Designing a minibinder against a RelE/StbE family toxin

The target is a type II toxin-antitoxin system mRNA interferase toxin of the RelE/StbE family, from an Actinomycetes bacterium.

Target sequence: MMPFKLEFLDLAFDEWCKLDSAVATRLRKKLDRRLEQPRIESQRLHGTLADCFKIRDDKSGSRVVYVIEDDEHVVLVVSVGKRADGAAYRIAEARRD

Starting binder sequence: EPLPIDLPAARRNPDGRGWTVRFPDGPAPVVRAEVTRLSRRRTRYRLTLADGRTLSLVDQRPR

The two are predicted to dock like this:
């Protein structure tokens, strides 16, 4: 199967760009690996974020939160940072017509 | 070529020549941008960078 394409919400990319470069490098390697098989149930979030998955940098505690858009074959990053604040809102906005 | 509209993550260079994305590991000039309307609220900006990387950004506000 082809790897998923990686896309960022604009707000999530702003957050990504604020990462320390070492943190971003480690997270990008994990993200690239995850694109081959992004639906990892042990990394699924809960509650209002149940459609989302996470990738964590153990050293810094920073996380990437993403949703899978199967029809487009896309992993869409919706939040980056140590807190998931706003991710639920961003997901709700992404799904409105 | 200039970007067709303002992008949230790309900044115009100080000399007015083109656009740059500031990644955590350093700046990357934009050499091409493709704009696709995905829906009423979503627009995809697919950027080609001078270092060969591509970057896809989704703006989810109406234009």
């Amino acid at each position: 199967m082809m790897p998923f394409k990686l896309e960022f919400l604009d707000l999530a990319f702003d957050e990504w760009c604020k990462l320390d470069s070492a943190v971003a490098t480690r997270l990008r390697k994990k993200l690239d690996r995850r694109l081959e098989q992004p639906r990892i149930e042990s990394q699924r979030l809960h509650g209002t974020l149940a459609d989302c998955f996470k990738i964590r940098d153990d050293k810094s505690g920073s996380r990437v939160v993403y949703v899978i858009e199967d029809d487009e074959h896309v992993v869409l990053v919706v939040s980056v940072g140590k807190r998931a604040d706003g991710a639920a809102y961003r997901i709700a906005e992404a799904r409105r017509d | 070529e200039p970007l067709p509209i303002d992008l949230p993550a790309a900044r115009r260079n100080p000399d007015g020549r083109g656009w740059t994305v500031r990644f955590p590991d350093g700046p990357a000039p934009v050499v091409r941008a493709e704009v696709t309307r995905l829906s009423r609220r979503r627009t995809r900006y697919r950027l080609t960078l001078a270092d060969g990387r591509t970057l896809s950004l989704v703006d989810q506000r109406p234009r």

Every structure and every judgment about binding here comes from computation, not from experiment.

1. The first design carries P24A/R42Q/L57A. The starting binder's Pro24 rests on target Trp16, Cys17, Ser21 and Ala24, its Arg42 forms a salt bridge with Glu69, and its Leu57 lies against Phe13. The calculation strongly disfavors the variant, so the starting sequence remains the working design. No reliable bound arrangement emerges. Lost nonpolar packing is a plausible cause, though the substitutions cannot be separated.

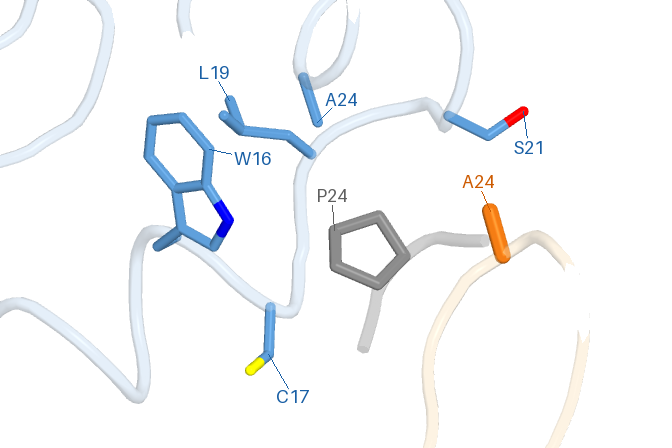
P24A laid onto the earlier pose near target Trp16, Cys17, Ser21 and Ala24, with the old side chain gray, the new one orange and target residues blue. The close-ups each come from a single predicted structure, whose polar contacts are dashed; the text goes by what most predictions agree on, which may be fewer bonds.

2. V58Y changes a binder strand residue that touches target Glu7, Leu9 and Leu76 and shares backbone hydrogen bonds with Phe8 and Asp10. By the model, this design is far less likely to bind. Tyrosine keeps those contacts and hydrogen-bonds to Glu7, but binder Arg44 stops packing against that glutamate. The ring may crowd its neighbors.

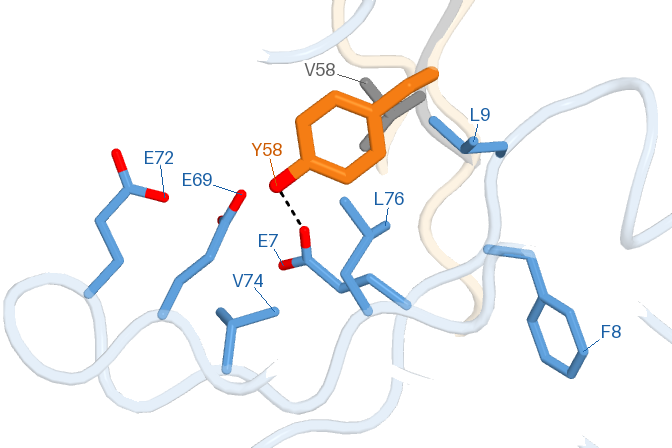
V58Y among target Glu7, Phe8, Leu9 and Leu76.

3. Q60A shortens a binder glutamine that contacts target Leu9, Glu93 and Ala94 and hydrogen-bonds to the backbone of Arg90 and Ala94. The calculation has no clear preference, and the substitution is not kept. Alanine reaches only Ala94, while binder Asp59 gains contact with target Asp10. The glutamine's hydrogen bonds appear dispensable.

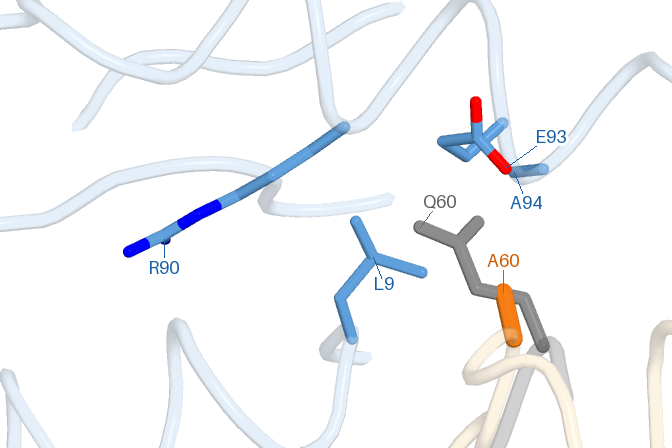
Q60A beside target Leu9, Arg90, Glu93 and Ala94.

4. R42V/S56I/Q60V replaces that glutamine, the arginine paired with target Glu69, and binder Ser56, which touches target Glu7 and bonds to the Phe8 backbone. This design is about as likely to bind, by the model, and is set aside. Binder Val42 grazes target Ala94, Ile56 preserves the serine's contacts, and Val60 meets target Glu93 and Ala94. The Glu69 salt bridge seems inessential, unless the other substitutions compensate.

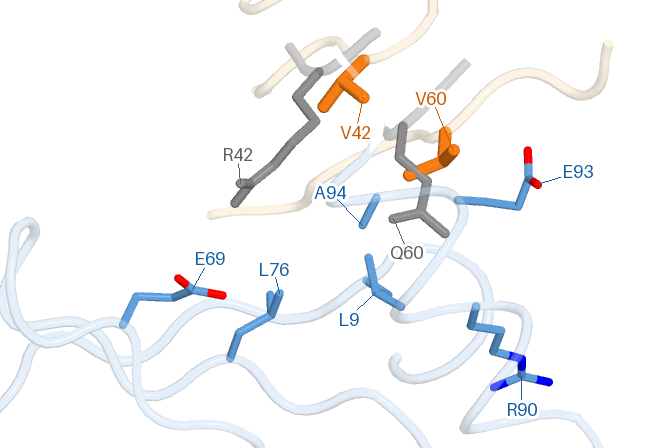
Q60V and R42V with target Glu69, Glu93 and Ala94.

5. R42F alone puts an aromatic ring in place of the binder's bridge to target Glu69. It is heavily disfavored by the calculation, which cannot place the binder with confidence. Since valine is tolerated in design 4, the ring's bulk or shape is a likelier cause than the missing charge.

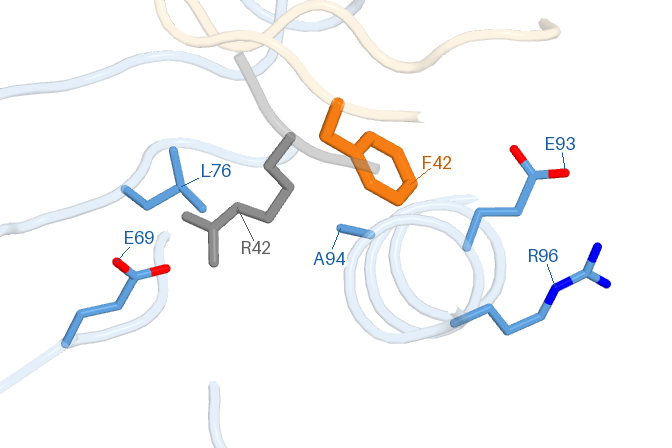
R42F near target Glu69, Leu76 and Ala94.

6. V58Y/Q60I/R61N alters binder Val58 and Gln60, both against target Leu9, and loop residue Arg61, which has no stable partner. The model rates this design far less likely to bind. Tyr58 again hydrogen-bonds to target Glu7, Ile60 meets target Arg90 and Ala94, and Asn61 brushes target Leu11. Binder Arg44 loses its salt bridges to Glu7 and Glu72. Given design 2, the tyrosine could suffice to explain the drop.

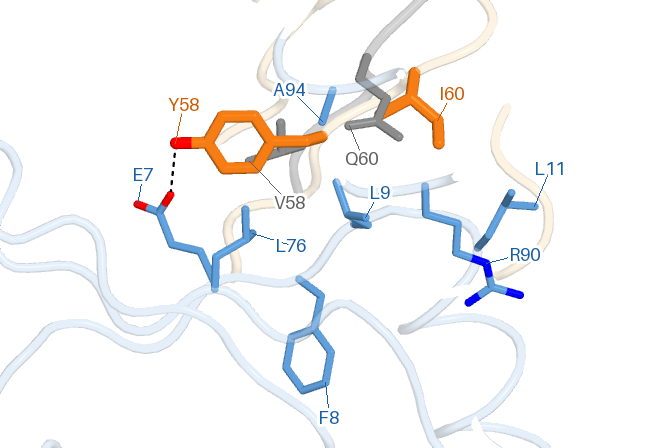
V58Y and Q60I with target Glu7, Leu9, Arg90 and Ala94.

7. In D6N/A28V/D59L, binder Asp6 and Ala28 have no lasting target contact, while Asp59 sits near the similarly negative target Asp10. The calculation favors this design, which becomes the working design. Leu59 packs against Asp10, while Asn6 and Val28 stay off the interface. Binder Pro8 shifts from target Asp10 to Asp14, and binder Ala9 gains Cys17. Relief of charge repulsion is a reasonable explanation, but D59L is never tested alone.

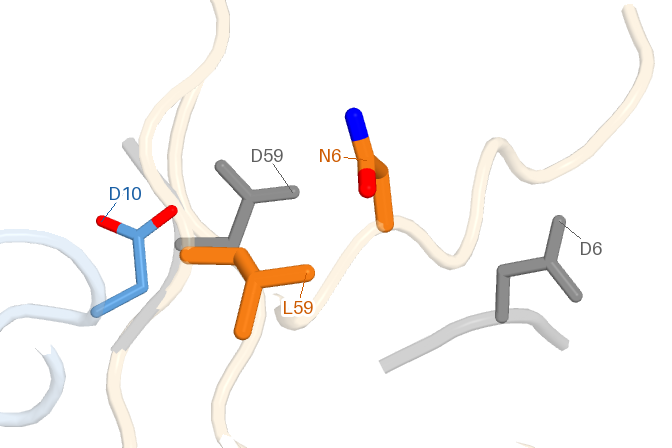
D59L and D6N with target Asp10.

8. I5L swaps isomers at a binder loop position with no persistent target contact. By the model, the result is more likely to bind, and it becomes the working design, retaining D6N/A28V/D59L. Leucine makes no persistent contact either, so the contacts do not explain the gain.

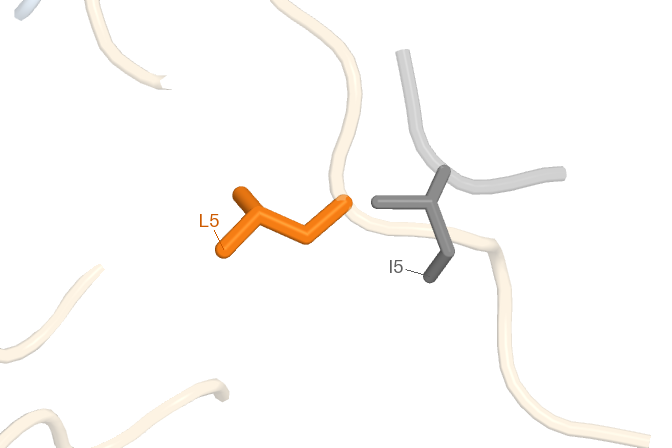
I5L, with no target residue close enough to draw.

9. R22I replaces a binder strand arginine that only grazes target Cys17. This design is disfavored by the calculation. Isoleucine makes the same marginal contact, leaving the cause unclear.

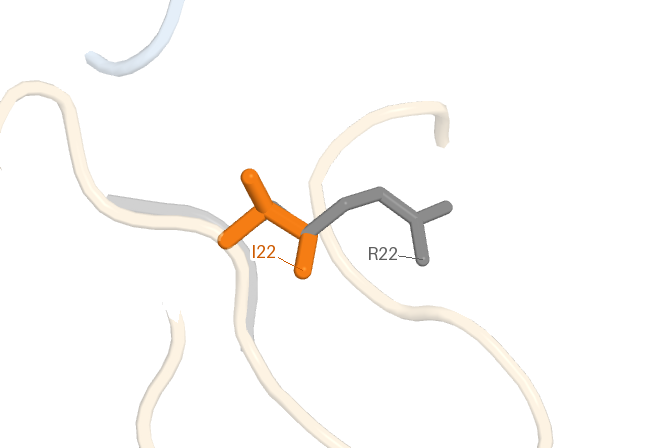
R22I, with no target residue within drawing range.

10. V58S puts a small polar side chain where the binder's valine meets target Glu7, Leu9 and Leu76. Binding is less likely, by the model. Serine keeps the backbone pairing and hydrogen-bonds to Glu7 but no longer reaches Leu76, and binder Ser39 loses its hydrogen bond to target Asp97. Together with the tyrosine result, this suggests that a compact nonpolar fit matters more here than an added hydrogen bond.

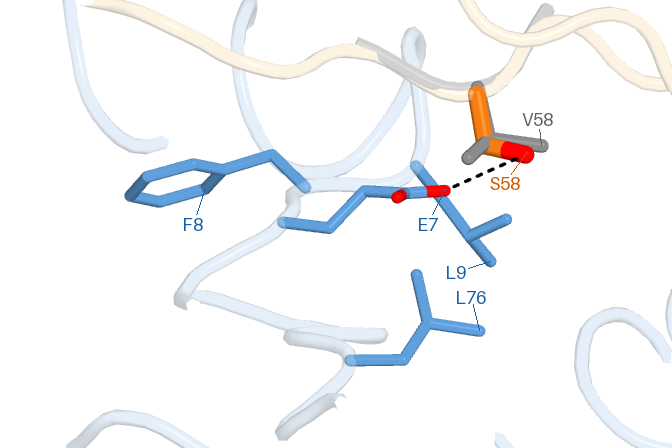
V58S beside target Glu7, Phe8, Leu9 and Leu76.

11. A9Y enlarges a binder loop alanine that nestles against target Phe13 and Cys17 and hydrogen-bonds through its backbone to Asp14. The calculation disfavors the substitution. Tyrosine touches all of these plus Asp10, but the hydrogen bond disappears and binder Leu7 leaves Asp10. The larger residue probably displaces a closely fitted loop.

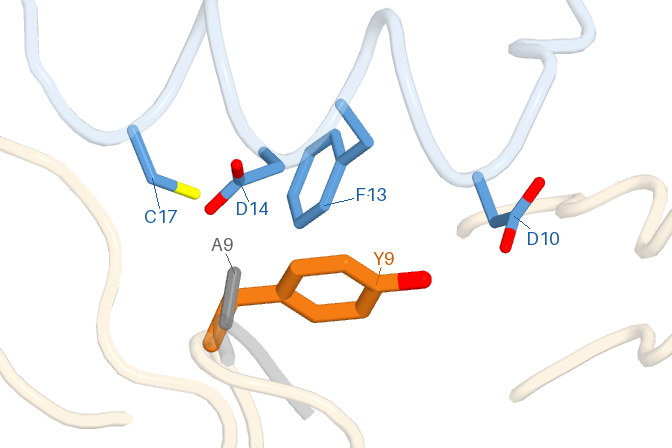
A9Y among target Asp10, Phe13, Asp14 and Cys17.

12. R63Y changes the binder's last residue, which lies against target Tyr89 and forms a salt bridge with Glu93, though near the positive Arg96. This design is less likely to bind, by the model. Tyrosine finds no stable partner, and binder Ser39 and Arg42 lose packing against target Asp97 and Ala94, respectively. The arginine's attractions apparently outweigh the nearby repulsion.

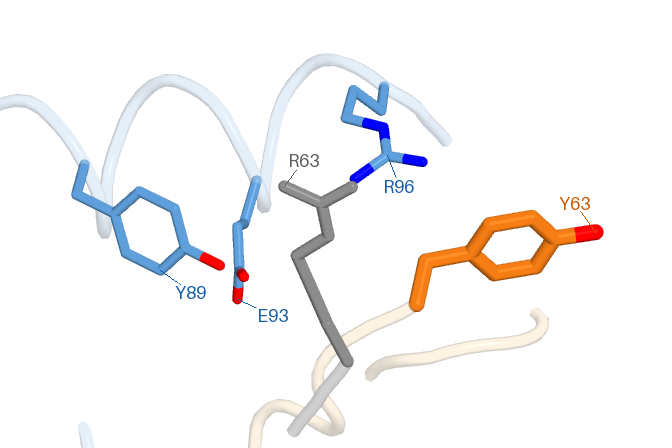
R63Y near target Tyr89, Glu93 and Arg96.

13. V21L/F23Y/P24Y enlarges binder Val21 and Phe23, both on target Phe13, and binder Pro24, on the patch around target Trp16. The calculation disfavors it by a wide margin. None of the new residues holds a target contact, and binder Ala9 loses Phe13 and Asp14. The added bulk may keep this face from seating, though no single substitution can be blamed.

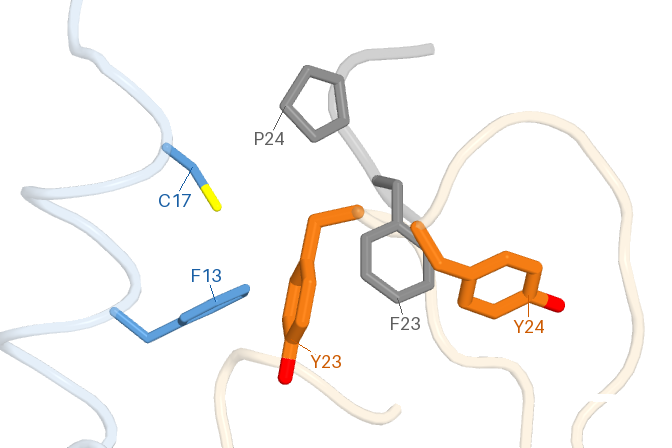
P24Y and F23Y near target Phe13 and Cys17, with the old binder laid onto the new pose.

14. L7I/R41T/Q60R alters binder Leu7, on target Asp10 and Asp14; binder Arg41, which pairs with Glu93 and touches Asp97; and binder Gln60, bonded to the Arg90 backbone. The model finds this design less likely to bind. Ile7 and Thr41 only skim the target, while Arg60 bridges to target Glu93 but approaches Arg96. Looser packing and charge repulsion may both contribute.

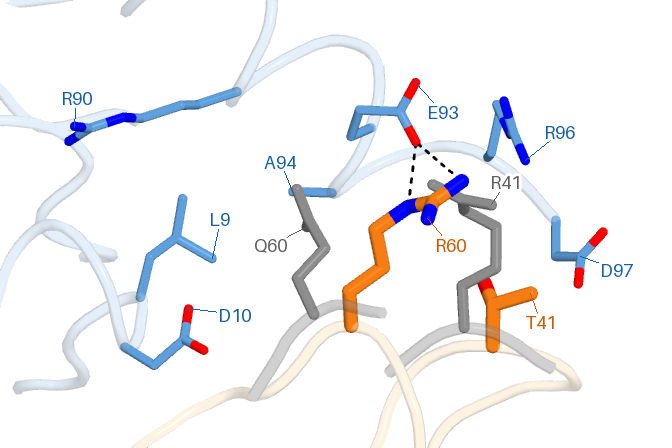
Q60R and R41T with target Glu93, Arg96 and Asp97.

15. S39R/S56A/Q60E replaces binder Ser39, hydrogen-bonded to target Asp97; Ser56, against target Glu7; and Gln60, against target Glu93 and Ala94. The combination is disfavored by the calculation. Ala56 keeps the serine's contacts, but Arg39 scarcely reaches Asp97, which pairs with binder Arg40 instead. Glu60 sits beside target Glu93, which loses its bridge to binder Arg41. Repulsion between the glutamates is one possible cause.

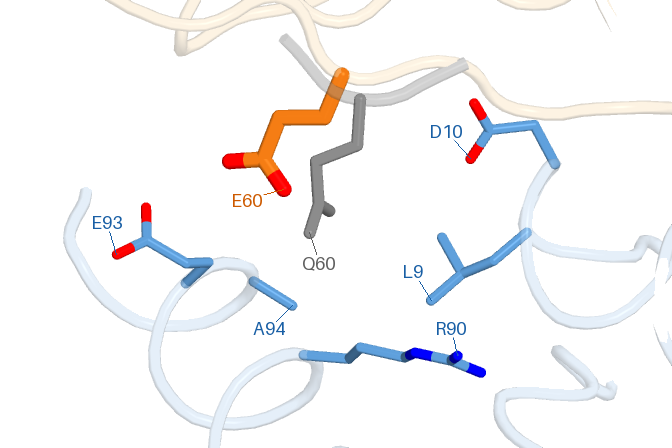
Q60E beside target Arg90, Glu93 and Ala94.

16. R22N returns to the binder arginine that brushes target Cys17. By the model, the likelihood of binding is essentially unchanged, and the working design stands. Asparagine also brushes Cys17, and binder Arg63 gains a backbone hydrogen bond to target Glu93. Set beside design 9, this may reflect a preference for polarity, with charge optional.

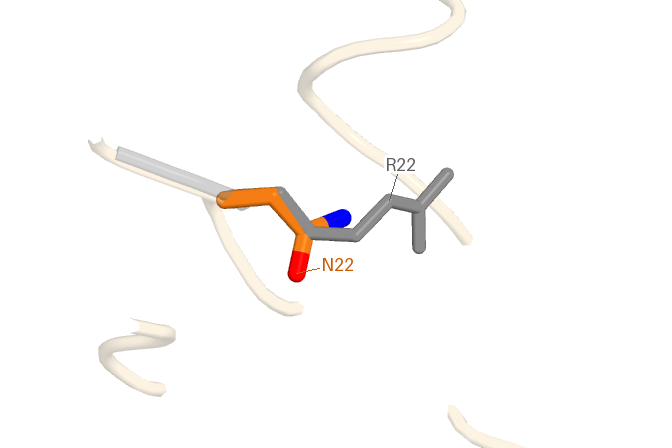
R22N, with no target residue near enough to show.

17. L55I reshapes a binder strand leucine that contacts target Phe8 and Phe13. The calculation neither favors nor disfavors it, and leucine stays. Isoleucine retains only Phe13, so the Phe8 contact seems to add little.

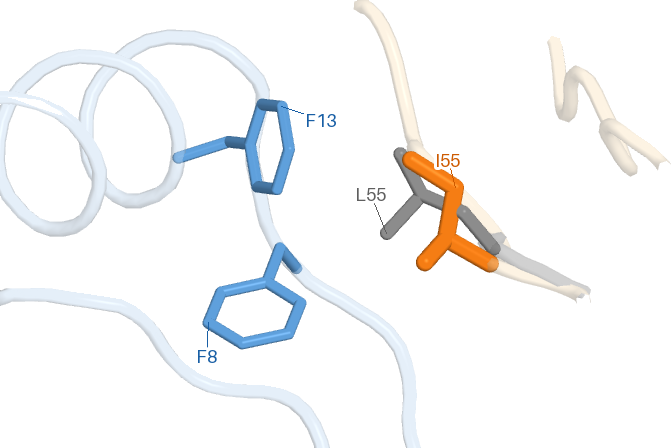
L55I against target Phe8 and Phe13.

18. P8S/R22A/L57H changes binder Pro8, on target Asp14; Arg22, at the edge of target Cys17; and Leu57, on target Phe13. This design is far less likely to bind, by the model, and no dependable complex is predicted. A polar histidine may suit the nonpolar cluster around Phe13 poorly. Design 1 also loses Leu57 and its pose, but neither design isolates that position.

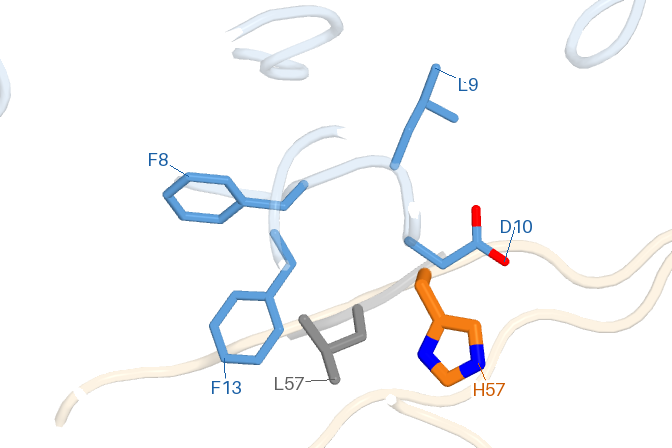
L57H near target Phe8, Leu9, Asp10 and Phe13.

The best overall is design 8, carrying I5L/D6N/A28V/D59L. By the model, it is far more likely to bind than the starting binder, and its interface is predicted with confidence.

Final binder sequence: EPLPLNLPAARRNPDGRGWTVRFPDGPVPVVRAEVTRLSRRRTRYRLTLADGRTLSLVLQRPR

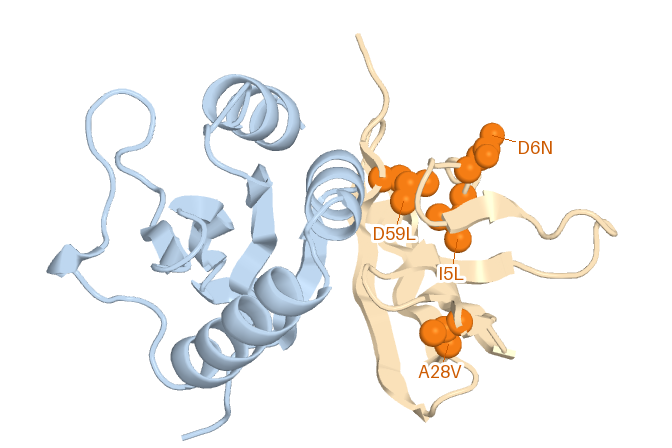
The final complex, with the target pale blue, the binder pale orange and side chains that differ from the start as orange spheres.

The predictions favor a binder whose strand pairs, through residues 56 and 58, with the target backbone at Phe8 and Asp10. At binder position 58, compact nonpolar valine is preferred to tyrosine or serine. They also favor keeping the nonpolar cluster of binder Ala9, Val21, Phe23, Leu55 and Leu57 around target Phe13, with binder Pro24 on the neighboring Trp16 patch. Position 9 does better small, while 55 accepts isoleucine.

Around this core, the favored binder meets target acids with polar partners: its Arg44 with Glu7, its Arg41 and Arg63 with Glu93, and its Ser39 with Asp97. Of these, only Arg63 is tested alone. Combined substitutions suggest keeping binder positions 59 and 60 uncharged. The predictions also prefer leucine to isoleucine at 5 and a polar residue at 22, for reasons the contacts do not reveal. They argue against aromatic rings at binder positions 9, 42, 58 and 63, and against trading close packing for an extra hydrogen bond.